Antibody Fv against a MerR family transcriptional regulator: replacements at the interface

The target is a MerR family transcriptional regulator from Actinomycetes: MTVLPFDLHHDLITVAQAAELAGVTDDVIRQWKRRGHLEPAGTDDDGRPMFTGIAVLRAEAKTRKGARRYPTPAPTERDHLTNSA
The starting binder is an antibody Fv, numbered sequentially along each chain, with heavy-chain residues marked H: and light-chain residues L:, while unprefixed residues are the target's: VH: QVQLQQSGPGLVKPSQTLSLTCGISGDSVSSSYIDWNWLRQSPSRGLEWLGRTLYGDSWTNDYAVSMKSRITINPDTSRNQFSLQLNSVTPEDTAVYYCARIRLRPGNSPKPRQAVWGRGTLVTVSS VL: QSVLTQPPSASGTPGQRVTISCSGSSSTIGLGSVNWYQQVPGKPPKLLIYYINERPSGVSDRFSGSKSGTSASLAISGLQSEDEADYYCEATDLITLDSVFGGGTKLTVL

A model of the two together, with the target as the first chain:
């Protein structure tokens, strides 16, 4: 098991890192931000949003419980969260 | 330089609400990259993180699980401060309370993390 | 009872190397990072080590951190009298997402 490459409480992470942490796509992370489920805590030098890891994990927990009415086929690449460090 | 000025009563009666304020100079409470935290320290329980507030597109709060039912942290942009409110206190809430500003580090950044703590406020909960 | 376990005390003589342990679990130290704080009596805690082994500006390279399994260690080399303080470890609990601390270790320089 790989040690997380950042501190969930005290580091800011990119959309790509957030997607990997939550086991979703980048677009899902952007959707969570757009819908107010995930608040950024800063921006990178290019103005892109950055998040804390705990905010990402709370957003994942919130949306998993209430998001789906019916299953959709899962892309296989989203199963790589823990191995993509 | 950023400085934190804590204020609030040092004595609170059981069942009442503990209220503390942390004033900020040299920074804005709505600054990006900043965690505004409350912690406390007692001989019996040691250091405890109570919660934080931060500003992104809107305000976000996170509270320790043990505190969620009693705690509120409020930013106040007009006074450039953030407050702690802890309801229904008991003598076990007696502690030195600290506010802290933690500059969040972008992932993979070589810049060191920075933290500034207030001086602490002893709050005694007693009849 | 602290979520992270530290020995309540440690001691050494000037010039020696001392280590302070911090025991957690897979959900605290095992998968995550560890931070360390120094607290001189009468003062607030000061960040000493972050992300396992990184030092903030102004912290001597005599202080270092490491992690193995679910335990972390703070090492102080070349012990000096001003190192006499309380030392706390901190981690994120992945179950609660709380920041959690060890009970602290009082270091005495003999």
């Amino acid at each position: 098991m790989t040690v997380l490459p950042f501190d969930l409480h005290h580091d800011l992470i990119t959309v790509a890192q957030a997607a990997e942490l939550a086991g979703v796509t980048d677009d899902v992370i952007r959707q969570w931000k757009r819908r107010g489920h995930l608040e950024p805590a800063g921006t990178d030098d290019d103005g892109r949003p950055m998040f804390t890891g705990i905010a990402v994990l709370r957003a994942e927990a919130k949306t998993r419980k209430g998001a789906r009415r019916y299953p959709t086929p899962a892309p296989t690449e989203r199963d790589h969260l823990t191995n993509s460090a | 330089q950023v400085q934190l000025q804590q204020s609030g009563p040092g004595l609170v009666k059981p069942s009442q609400t503990l209220s503390l304020t942390c004033g900020i100079s040299g920074d804005s409470v709505s600054s990006s990259y900043i965690d505004w935290n409350w912690l406390r320290q007692s001989p019996s329980r040691g250091l405890e993180w109570l919660g934080r507030t931060l500003y992104g597109d809107s305000w976000t709060n996170d509270y320790a699980v043990s505190m969620k039912s009693r705690i509120t942290i409020n930013p106040d942009t007009s006074r450039n401060q953030f407050s702690l409110q802890l309801n229904s206190v008991t003598p076990e809430d007696t502690a030195v309370y600290y506010c802290a500003r933690i500059r969040l580090r972008p992932g993979n950044s070589p810049k060191p993390r920075q933290a500034v703590w207030g001086r602490g406020t002893l709050v005694t909960v007693s009849s | 009872q602290s979520v992270l376990t530290q020995p309540p005390s440690a001691s050494g003589t000037p010039g020696q190397r001392v280590t302070i342990s911090c025991s957690g679990s897979s959900s605290t130290i095992g998968l995550g990072s560890v931070n360390w704080y120094q607290q001189v009596p009468g003062k607030p805690p000061k960040l000493l080590i972050y992300y396992i082994n990184e030092r903030p500006s102004g912290v001597s390279d005599r202080f270092s951190g490491s992690k193995s399994g679910t335990s972390a260690s703070l090492a102080i080399s070349g012990l000096q009298s001003e190192d006499e303080a309380d030392y706390y470890c901190e981690a994120t609990d992945l179950i609660t997402l709380d920041s959690v601390f060890g009970g602290g270790t009082k270091l005495t320089v003999l």
All structures here, and every gain, loss or tie reported, are computational estimates, not measurements.

The first step is H:arginine 105 to alanine, in CDR-H3. H:Arg105 pairs backbone to backbone with His10 and Leu12, and its side chain forms a salt bridge with Asp11. Entry for this variant: predicted equivalent binder. The starting design stays the current lead. H:Ala105 keeps both backbone pairings and loses only the salt bridge. The likely reading is that the charged side chain adds little here, and that the backbone does most of this residue's work.

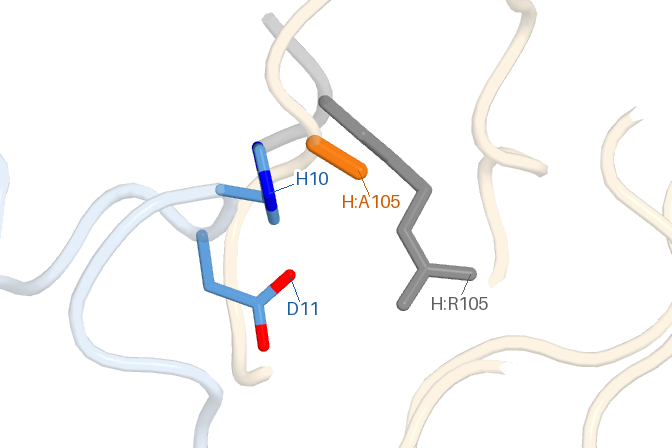
H:arginine 105 to alanine, with the old side chain in gray, the new one in orange and the target's His10 and Asp11 in blue. Dashes in these pictures mark polar contacts in a single prediction; only those that persist from model to model count as bonds in the text.

The next step is L:serine 99 to leucine, in CDR-L3. L:Ser99 sits against His9 and makes no hydrogen bond there. By the model's reckoning, the leucine variant is a stronger binder than the current lead, and it becomes the new lead. L:Leu99 reaches both His9 and His10. Elsewhere the model loses a salt bridge between H:Arg113 and Asp7, and L:Glu90 now lies near Asp7, a like charge. The gain probably comes from the larger nonpolar side chain covering more of the two histidines.

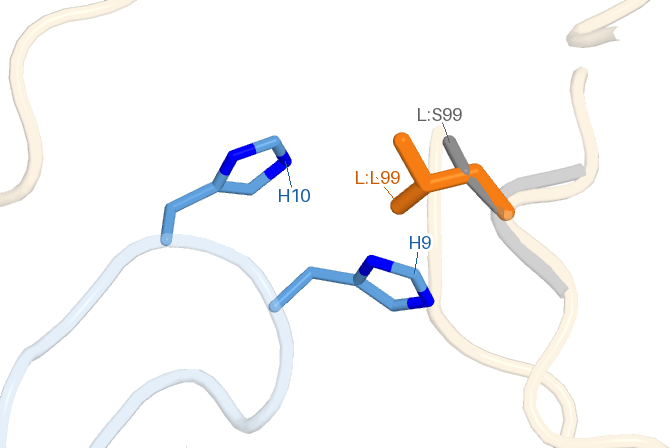
L:serine 99 to leucine, beside the target's His9 and His10.

This step is H:glycine 56 to leucine, in CDR-H2. H:Gly56 has no side chain and only grazes Glu39 and Pro40. Against the current lead, the leucine variant loses heavily on predicted affinity, and the lead is unchanged. H:Leu56 does make new contacts, with Pro40, Ala41 and Gly42, and H:Arg113 regains its salt bridge with Asp7. But H:Tyr33 loses its backbone pairing with Ala41, and H:Asp57 loses both its salt bridge with Lys33 and its backbone hydrogen bond to Glu39. The added bulk plausibly disturbs these neighbors, at a cost its own contacts don't repay.

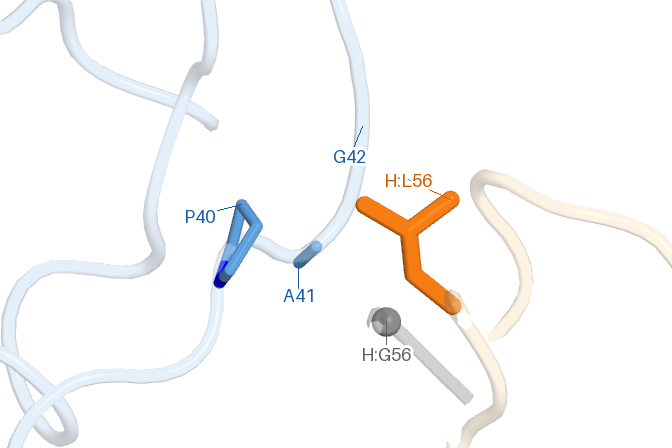
H:glycine 56 to leucine, beside the target's Pro40, Ala41 and Gly42.

Two replacements come together here: L:serine 33 to proline, in CDR-L1, and L:threonine 92 to serine, in CDR-L3. L:Ser33 hydrogen-bonds to Asp7, and L:Thr92 rests against Leu8. The double variant is expected to gain affinity for the target, and it becomes the current lead. L:Pro33 gives up the hydrogen bond but touches both Phe6 and Asp7. L:Ser92 stays against Leu8 and adds a hydrogen bond to His9. Around them, H:Ile102 and L:Tyr50 now touch His10 and H:Asp62 touches Arg58, while H:Arg113 leaves His10. A nonpolar proline suits Phe6 and a small hydroxyl suits His9, but this step can't say which replacement matters more.

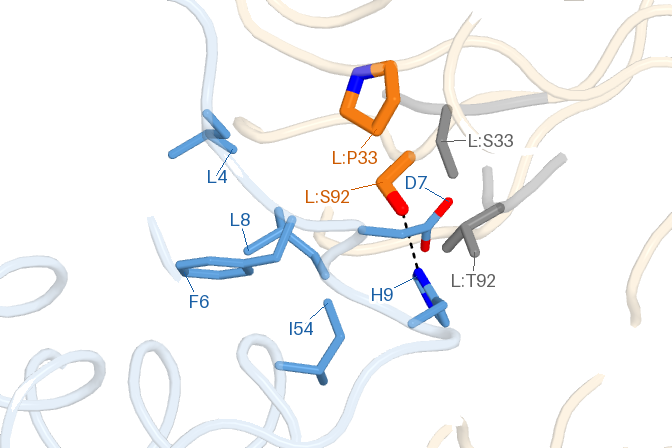
L:serine 33 to proline and L:threonine 92 to serine, with the target's Leu4, Phe6, Asp7, Leu8, His9 and Ile54.

This step is H:glycine 107 to alanine, in CDR-H3. H:Gly107 pairs backbone to backbone with Leu12. The verdict on the alanine variant is a predicted equivalent binder, so the lead stays as it is. H:Ala107 keeps the pairing. L:Tyr50 loses its contact with His10 and its hydrogen bond to Asp11, L:Glu90 moves off His10, and H:Arg113 moves onto it. A single methyl group is probably small enough to leave the backbone pairing undisturbed.

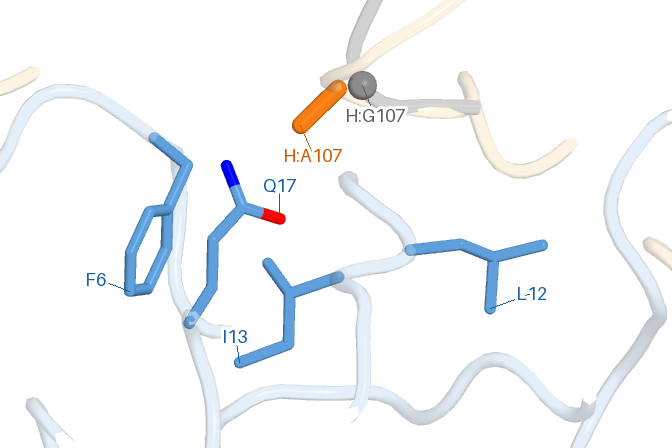
H:glycine 107 to alanine, with the target's Phe6, Leu12, Ile13 and Gln17.

This step is H:tyrosine 33 to histidine, in CDR-H1. H:Tyr33 lies against Leu12, Gly42 and Thr43. It also pairs with the backbone of Ala41 through its own backbone, and its side chain hydrogen-bonds to the backbone of Thr43. By the model's reckoning, the histidine variant is a far weaker binder than the current lead, which is kept. The model gives no pose reliable enough to read new contacts from. Histidine is smaller and more polar than tyrosine, so it probably fills this partly nonpolar site less well.

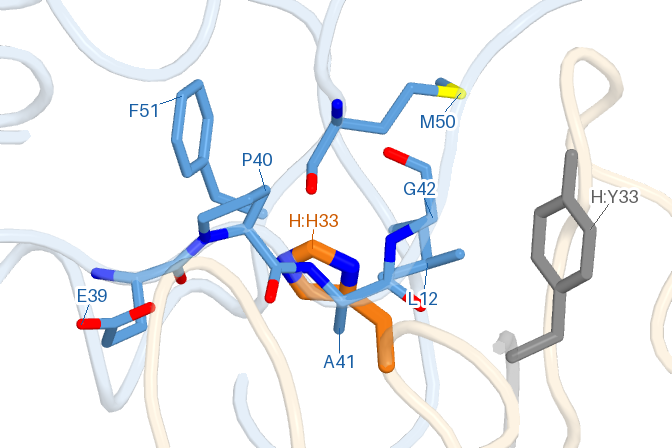
H:tyrosine 33 to histidine, laid onto the earlier design's pose, with the target's Leu12, Glu39, Pro40, Ala41, Gly42, Met50 and Phe51.

This step pairs H:tyrosine 55 to leucine with H:aspartate 57 to serine, both in CDR-H2. H:Tyr55 only grazes Pro40 and Ala41. H:Asp57 does more: it forms a salt bridge with Lys33, touches Pro40 and hydrogen-bonds to Glu39 through its backbone, though its negative charge sits close to that of Glu39. Against the current lead, the double variant ties on predicted affinity, and it is not carried forward. The pose shifts. H:Leu55 still only grazes Ala41, and H:Ser57 pairs with the backbone of Pro40. H:Tyr33 loses its pairing with Ala41, while H:Thr60 reaches Glu39 and H:Arg113 regains Asp7 and His10. Losing the attraction to Lys33 may be offset by losing the repulsion from Glu39.

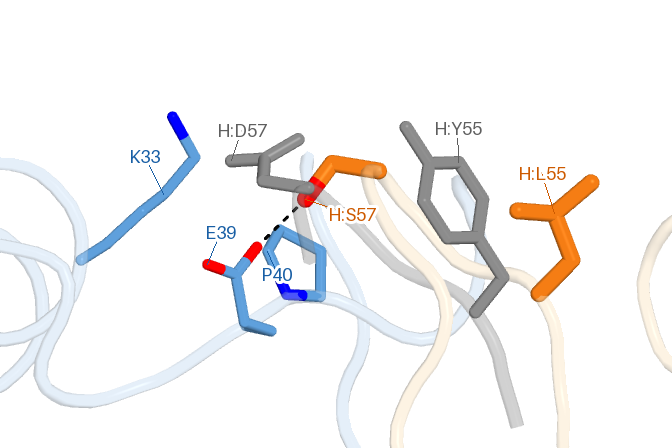
H:aspartate 57 to serine and H:tyrosine 55 to leucine, with the target's Lys33, Glu39 and Pro40.

This step is L:leucine 31 to valine, in CDR-L1. L:Leu31 pairs backbone to backbone with Leu4. The valine variant is expected to keep the affinity of the current lead, which stays in place. L:Val31 holds the same pairing and also touches the Leu4 side of the site. L:Tyr50 and L:Glu90 lose their contacts with His10, and H:Arg113 takes up His10 and a salt bridge with Asp11. One modest nonpolar side chain replaces another, which fits a tie.

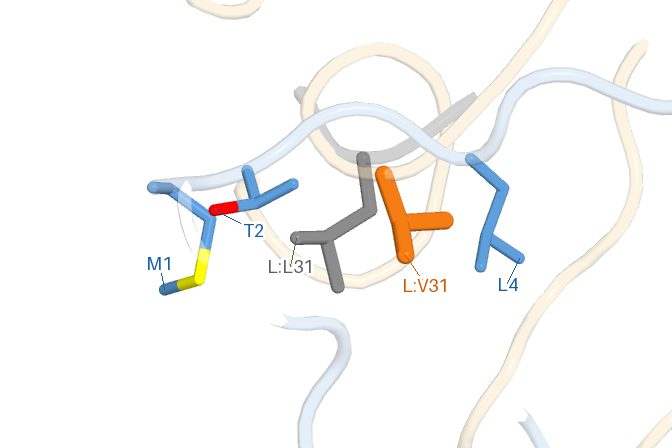
L:leucine 31 to valine, with the target's Met1, Thr2 and Leu4.

This step is L:isoleucine 95 to threonine, in CDR-L3. L:Ile95 has no steady contact with the target. Entry for the threonine variant: predicted equivalent binder, with the lead unchanged. L:Thr95 has no steady contact either. The pose shifts, and H:Arg113 again replaces L:Tyr50 at His10 and Asp11. With no direct role at the interface, the position plausibly tolerates a more polar side chain.

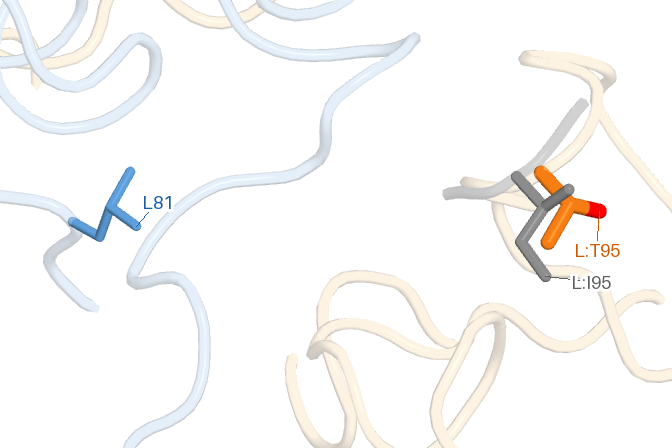
L:isoleucine 95 to threonine, with the target's Leu81.

This step joins H:serine 32 to threonine, in CDR-H1, with L:isoleucine 95 to phenylalanine, in CDR-L3. H:Ser32 only grazes Ala41 and Gly42, and L:Ile95 has no steady contact. By the model's reckoning, the double variant is a far weaker binder than the current lead, which is kept. No trustworthy pose comes out, so the contacts don't explain the loss. Phenylalanine brings much more bulk than threonine at L:95, but neither replacement can be blamed on its own.

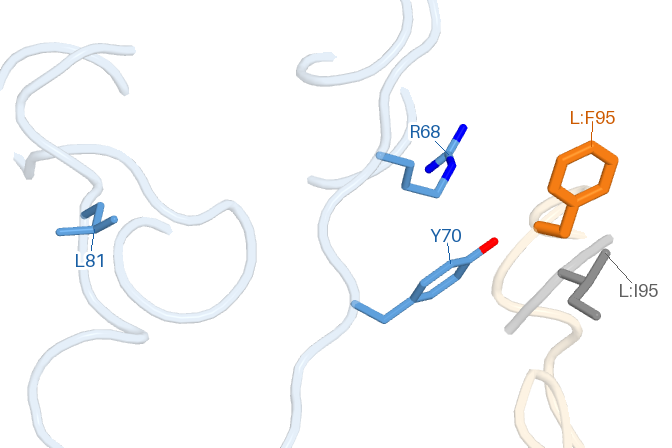
L:isoleucine 95 to phenylalanine, with the target's Arg68, Tyr70 and Leu81.

This step pairs H:proline 106 to arginine with H:glycine 107 to valine, both in CDR-H3. H:Pro106 only grazes Leu12 and Met50, and H:Gly107 pairs with the backbone of Leu12. Against the current lead, the double variant ties on predicted affinity, and the lead stays. H:Arg106 gains a salt bridge with Asp45, a hydrogen bond to the backbone of Thr43, and contacts with Leu12, Asp44 and Met50. H:Val107 keeps its pairing and touches Phe6, Asp11 and Ile13. Against that, H:Asp57 loses its hydrogen bond to Glu39, and H:Ile102 and L:Tyr50 leave His10. The losses may cancel the gains.

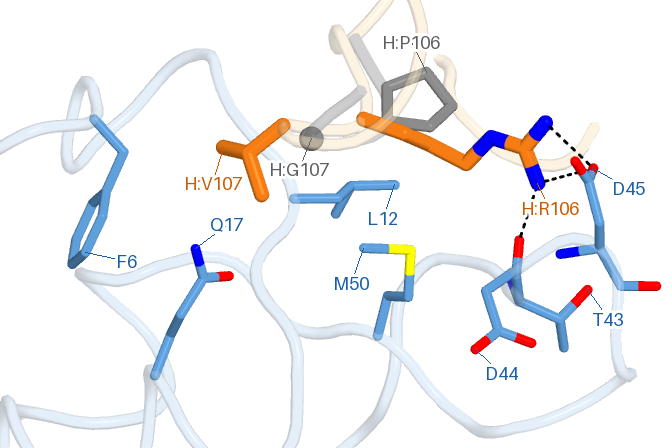
H:proline 106 to arginine and H:glycine 107 to valine, with the target's Phe6, Leu12, Gln17, Thr43, Asp44, Asp45 and Met50.

This step joins H:aspartate 57 to serine, in CDR-H2, with L:isoleucine 95 to serine, in CDR-L3. H:Asp57 has the mixed role described above, drawn to Lys33 and set close to Glu39, and L:Ile95 has no steady contact. The double variant is expected to keep the affinity of the current lead, which is not replaced. H:Ser57 gives up Lys33 but hydrogen-bonds to Glu39, and L:Ser95 touches nothing steadily. H:Ser58 loses its own backbone hydrogen bond to Glu39. A neutral serine beside Glu39 again plausibly trades one attraction for less repulsion.

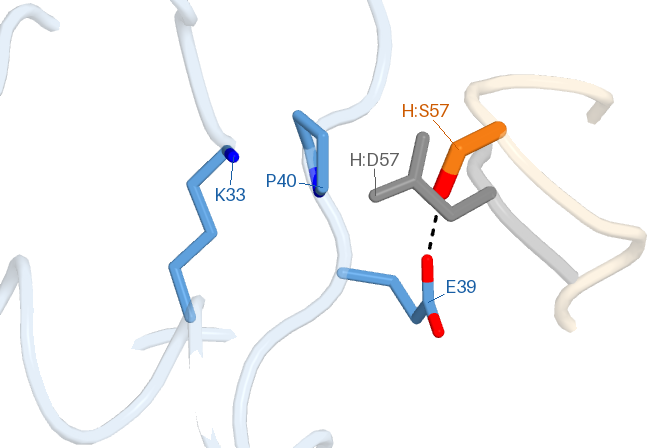
H:aspartate 57 to serine, with the target's Lys33, Glu39 and Pro40.

This step pairs H:aspartate 57 to tryptophan, in CDR-H2, with L:tyrosine 51 to phenylalanine, in CDR-L2. H:Asp57 has the contacts already given. L:Tyr51 lies against Pro5 and Phe6, and its side chain hydrogen-bonds to the backbone of Leu4. The verdict on the double variant is a predicted equivalent binder, and the lead stays. H:Trp57 covers Pro40 and Pro49, pairs with the backbone of Pro40, and hydrogen-bonds to Thr43 and to the backbone of Gly42. L:Phe51 keeps Pro5 and Phe6 but loses the hydrogen bond. H:Tyr33 loses its pairing with Ala41 and its contact with Gly42. The large aromatic side chain seems to gain about as much as it displaces.

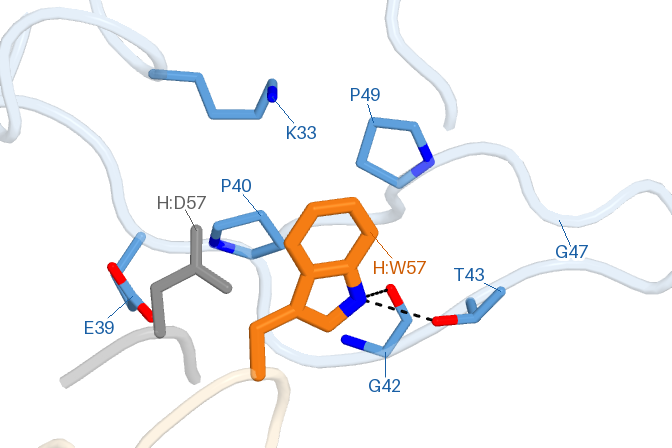
H:aspartate 57 to tryptophan, with the target's Lys33, Glu39, Pro40, Gly42, Thr43, Gly47 and Pro49.

This step joins H:arginine 52 to asparagine, in CDR-H2, with L:aspartate 98 to tyrosine, in CDR-L3. H:Arg52 hydrogen-bonds to Thr52, and L:Asp98 only grazes His9. By the model's reckoning, the double variant is a weaker binder than the current lead, which is kept. H:Asn52 has no steady contact, and L:Tyr98 still only grazes His9. Backbone hydrogen bonds from H:Tyr33 to Ala41, and from H:Asp57 and H:Ser58 to Glu39, also disappear. Asparagine is probably too short to replace arginine at Thr52, though the tyrosine may share in the loss.

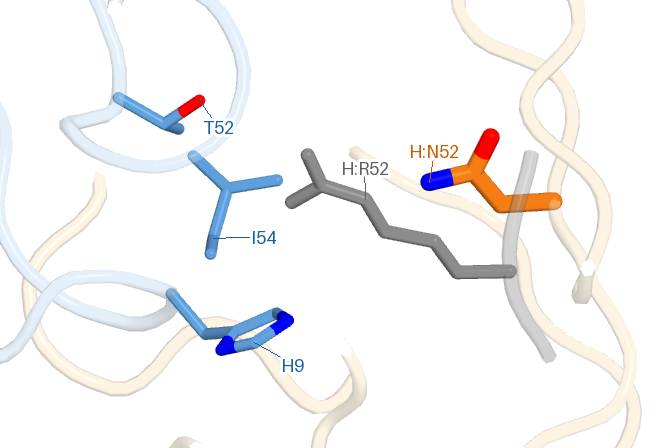
H:arginine 52 to asparagine, with the target's His9, Thr52 and Ile54.

This step is L:proline 33 to serine, in CDR-L1, which restores the starting residue while L:Ser92 and L:Leu99 stay. L:Pro33 touches Phe6 and Asp7. Against the current lead, the serine variant loses on predicted affinity, and the lead stands. L:Ser33 recovers its hydrogen bond to Asp7 but leaves Phe6. L:Tyr50 and L:Glu90 also move off His10, and H:Arg113 returns to His10 and Asp11. Contact with nonpolar Phe6 seems worth more here than the hydrogen bond.

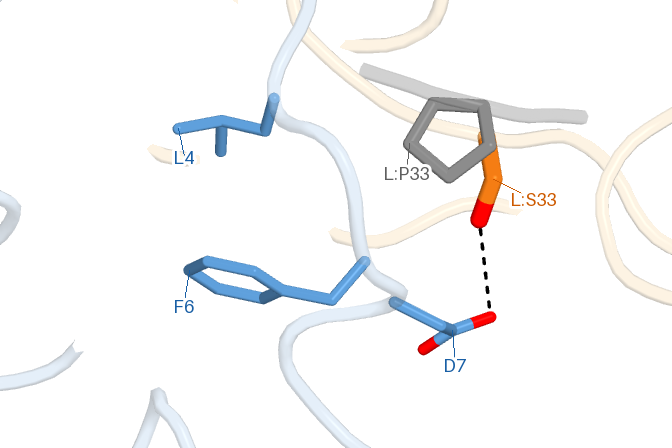
L:proline 33 to serine, with the target's Leu4, Phe6 and Asp7.

The overall best is therefore the design with L:Pro33, L:Ser92 and L:Leu99. It is predicted to bind better than the start, through an interface modelled with moderate confidence: VH: QVQLQQSGPGLVKPSQTLSLTCGISGDSVSSSYIDWNWLRQSPSRGLEWLGRTLYGDSWTNDYAVSMKSRITINPDTSRNQFSLQLNSVTPEDTAVYYCARIRLRPGNSPKPRQAVWGRGTLVTVSS VL: QSVLTQPPSASGTPGQRVTISCSGSSSTIGLGPVNWYQQVPGKPPKLLIYYINERPSGVSDRFSGSKSGTSASLAISGLQSEDEADYYCEASDLITLDLVFGGGTKLTVL

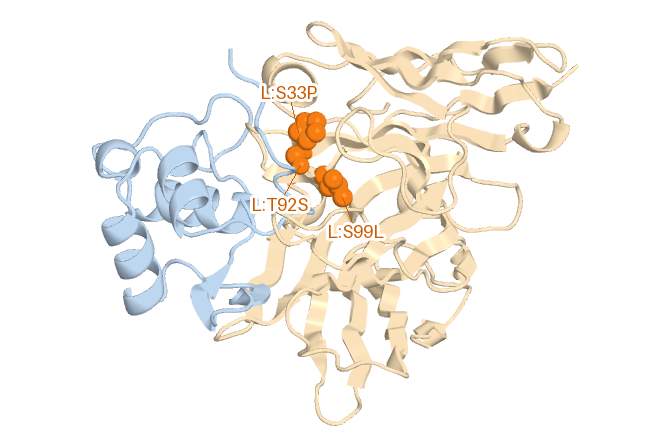
The whole final complex, with the target in pale blue, the binder in pale orange and the side chains that differ from the start as orange spheres.

What the predictions favor on this target is a light chain that lays compact, largely nonpolar side chains along Phe6 to His10. Leucine at L:99 suits the two histidines, and proline at L:33 suits Phe6, a preference supported when serine is put back. Serine at L:92 is compatible with the best design, but its own share is never isolated. On the heavy chain, tyrosine at H:33 looks like an anchor for Leu12 and the Ala41 to Thr43 strand, and histidine is a poor substitute. H:56 favors glycine, since leucine there costs neighboring contacts. Arginine at H:52 is worth keeping for Thr52, with some doubt because its only test came with another replacement.

Other positions are more forgiving. H:105, H:107 and L:31 work mainly through their backbones, and modest side chain changes there leave the prediction level. H:57 accepts aspartate, serine or tryptophan, though always tested alongside another change, so a salt bridge with Lys33 seems dispensable. L:95 tolerates threonine, and serine in a paired test, while phenylalanine there is a risk that remains unproven. The broader caution is that new contacts alone don't forecast a gain: leucine at H:56 and arginine at H:106 both add them, and neither improves the prediction.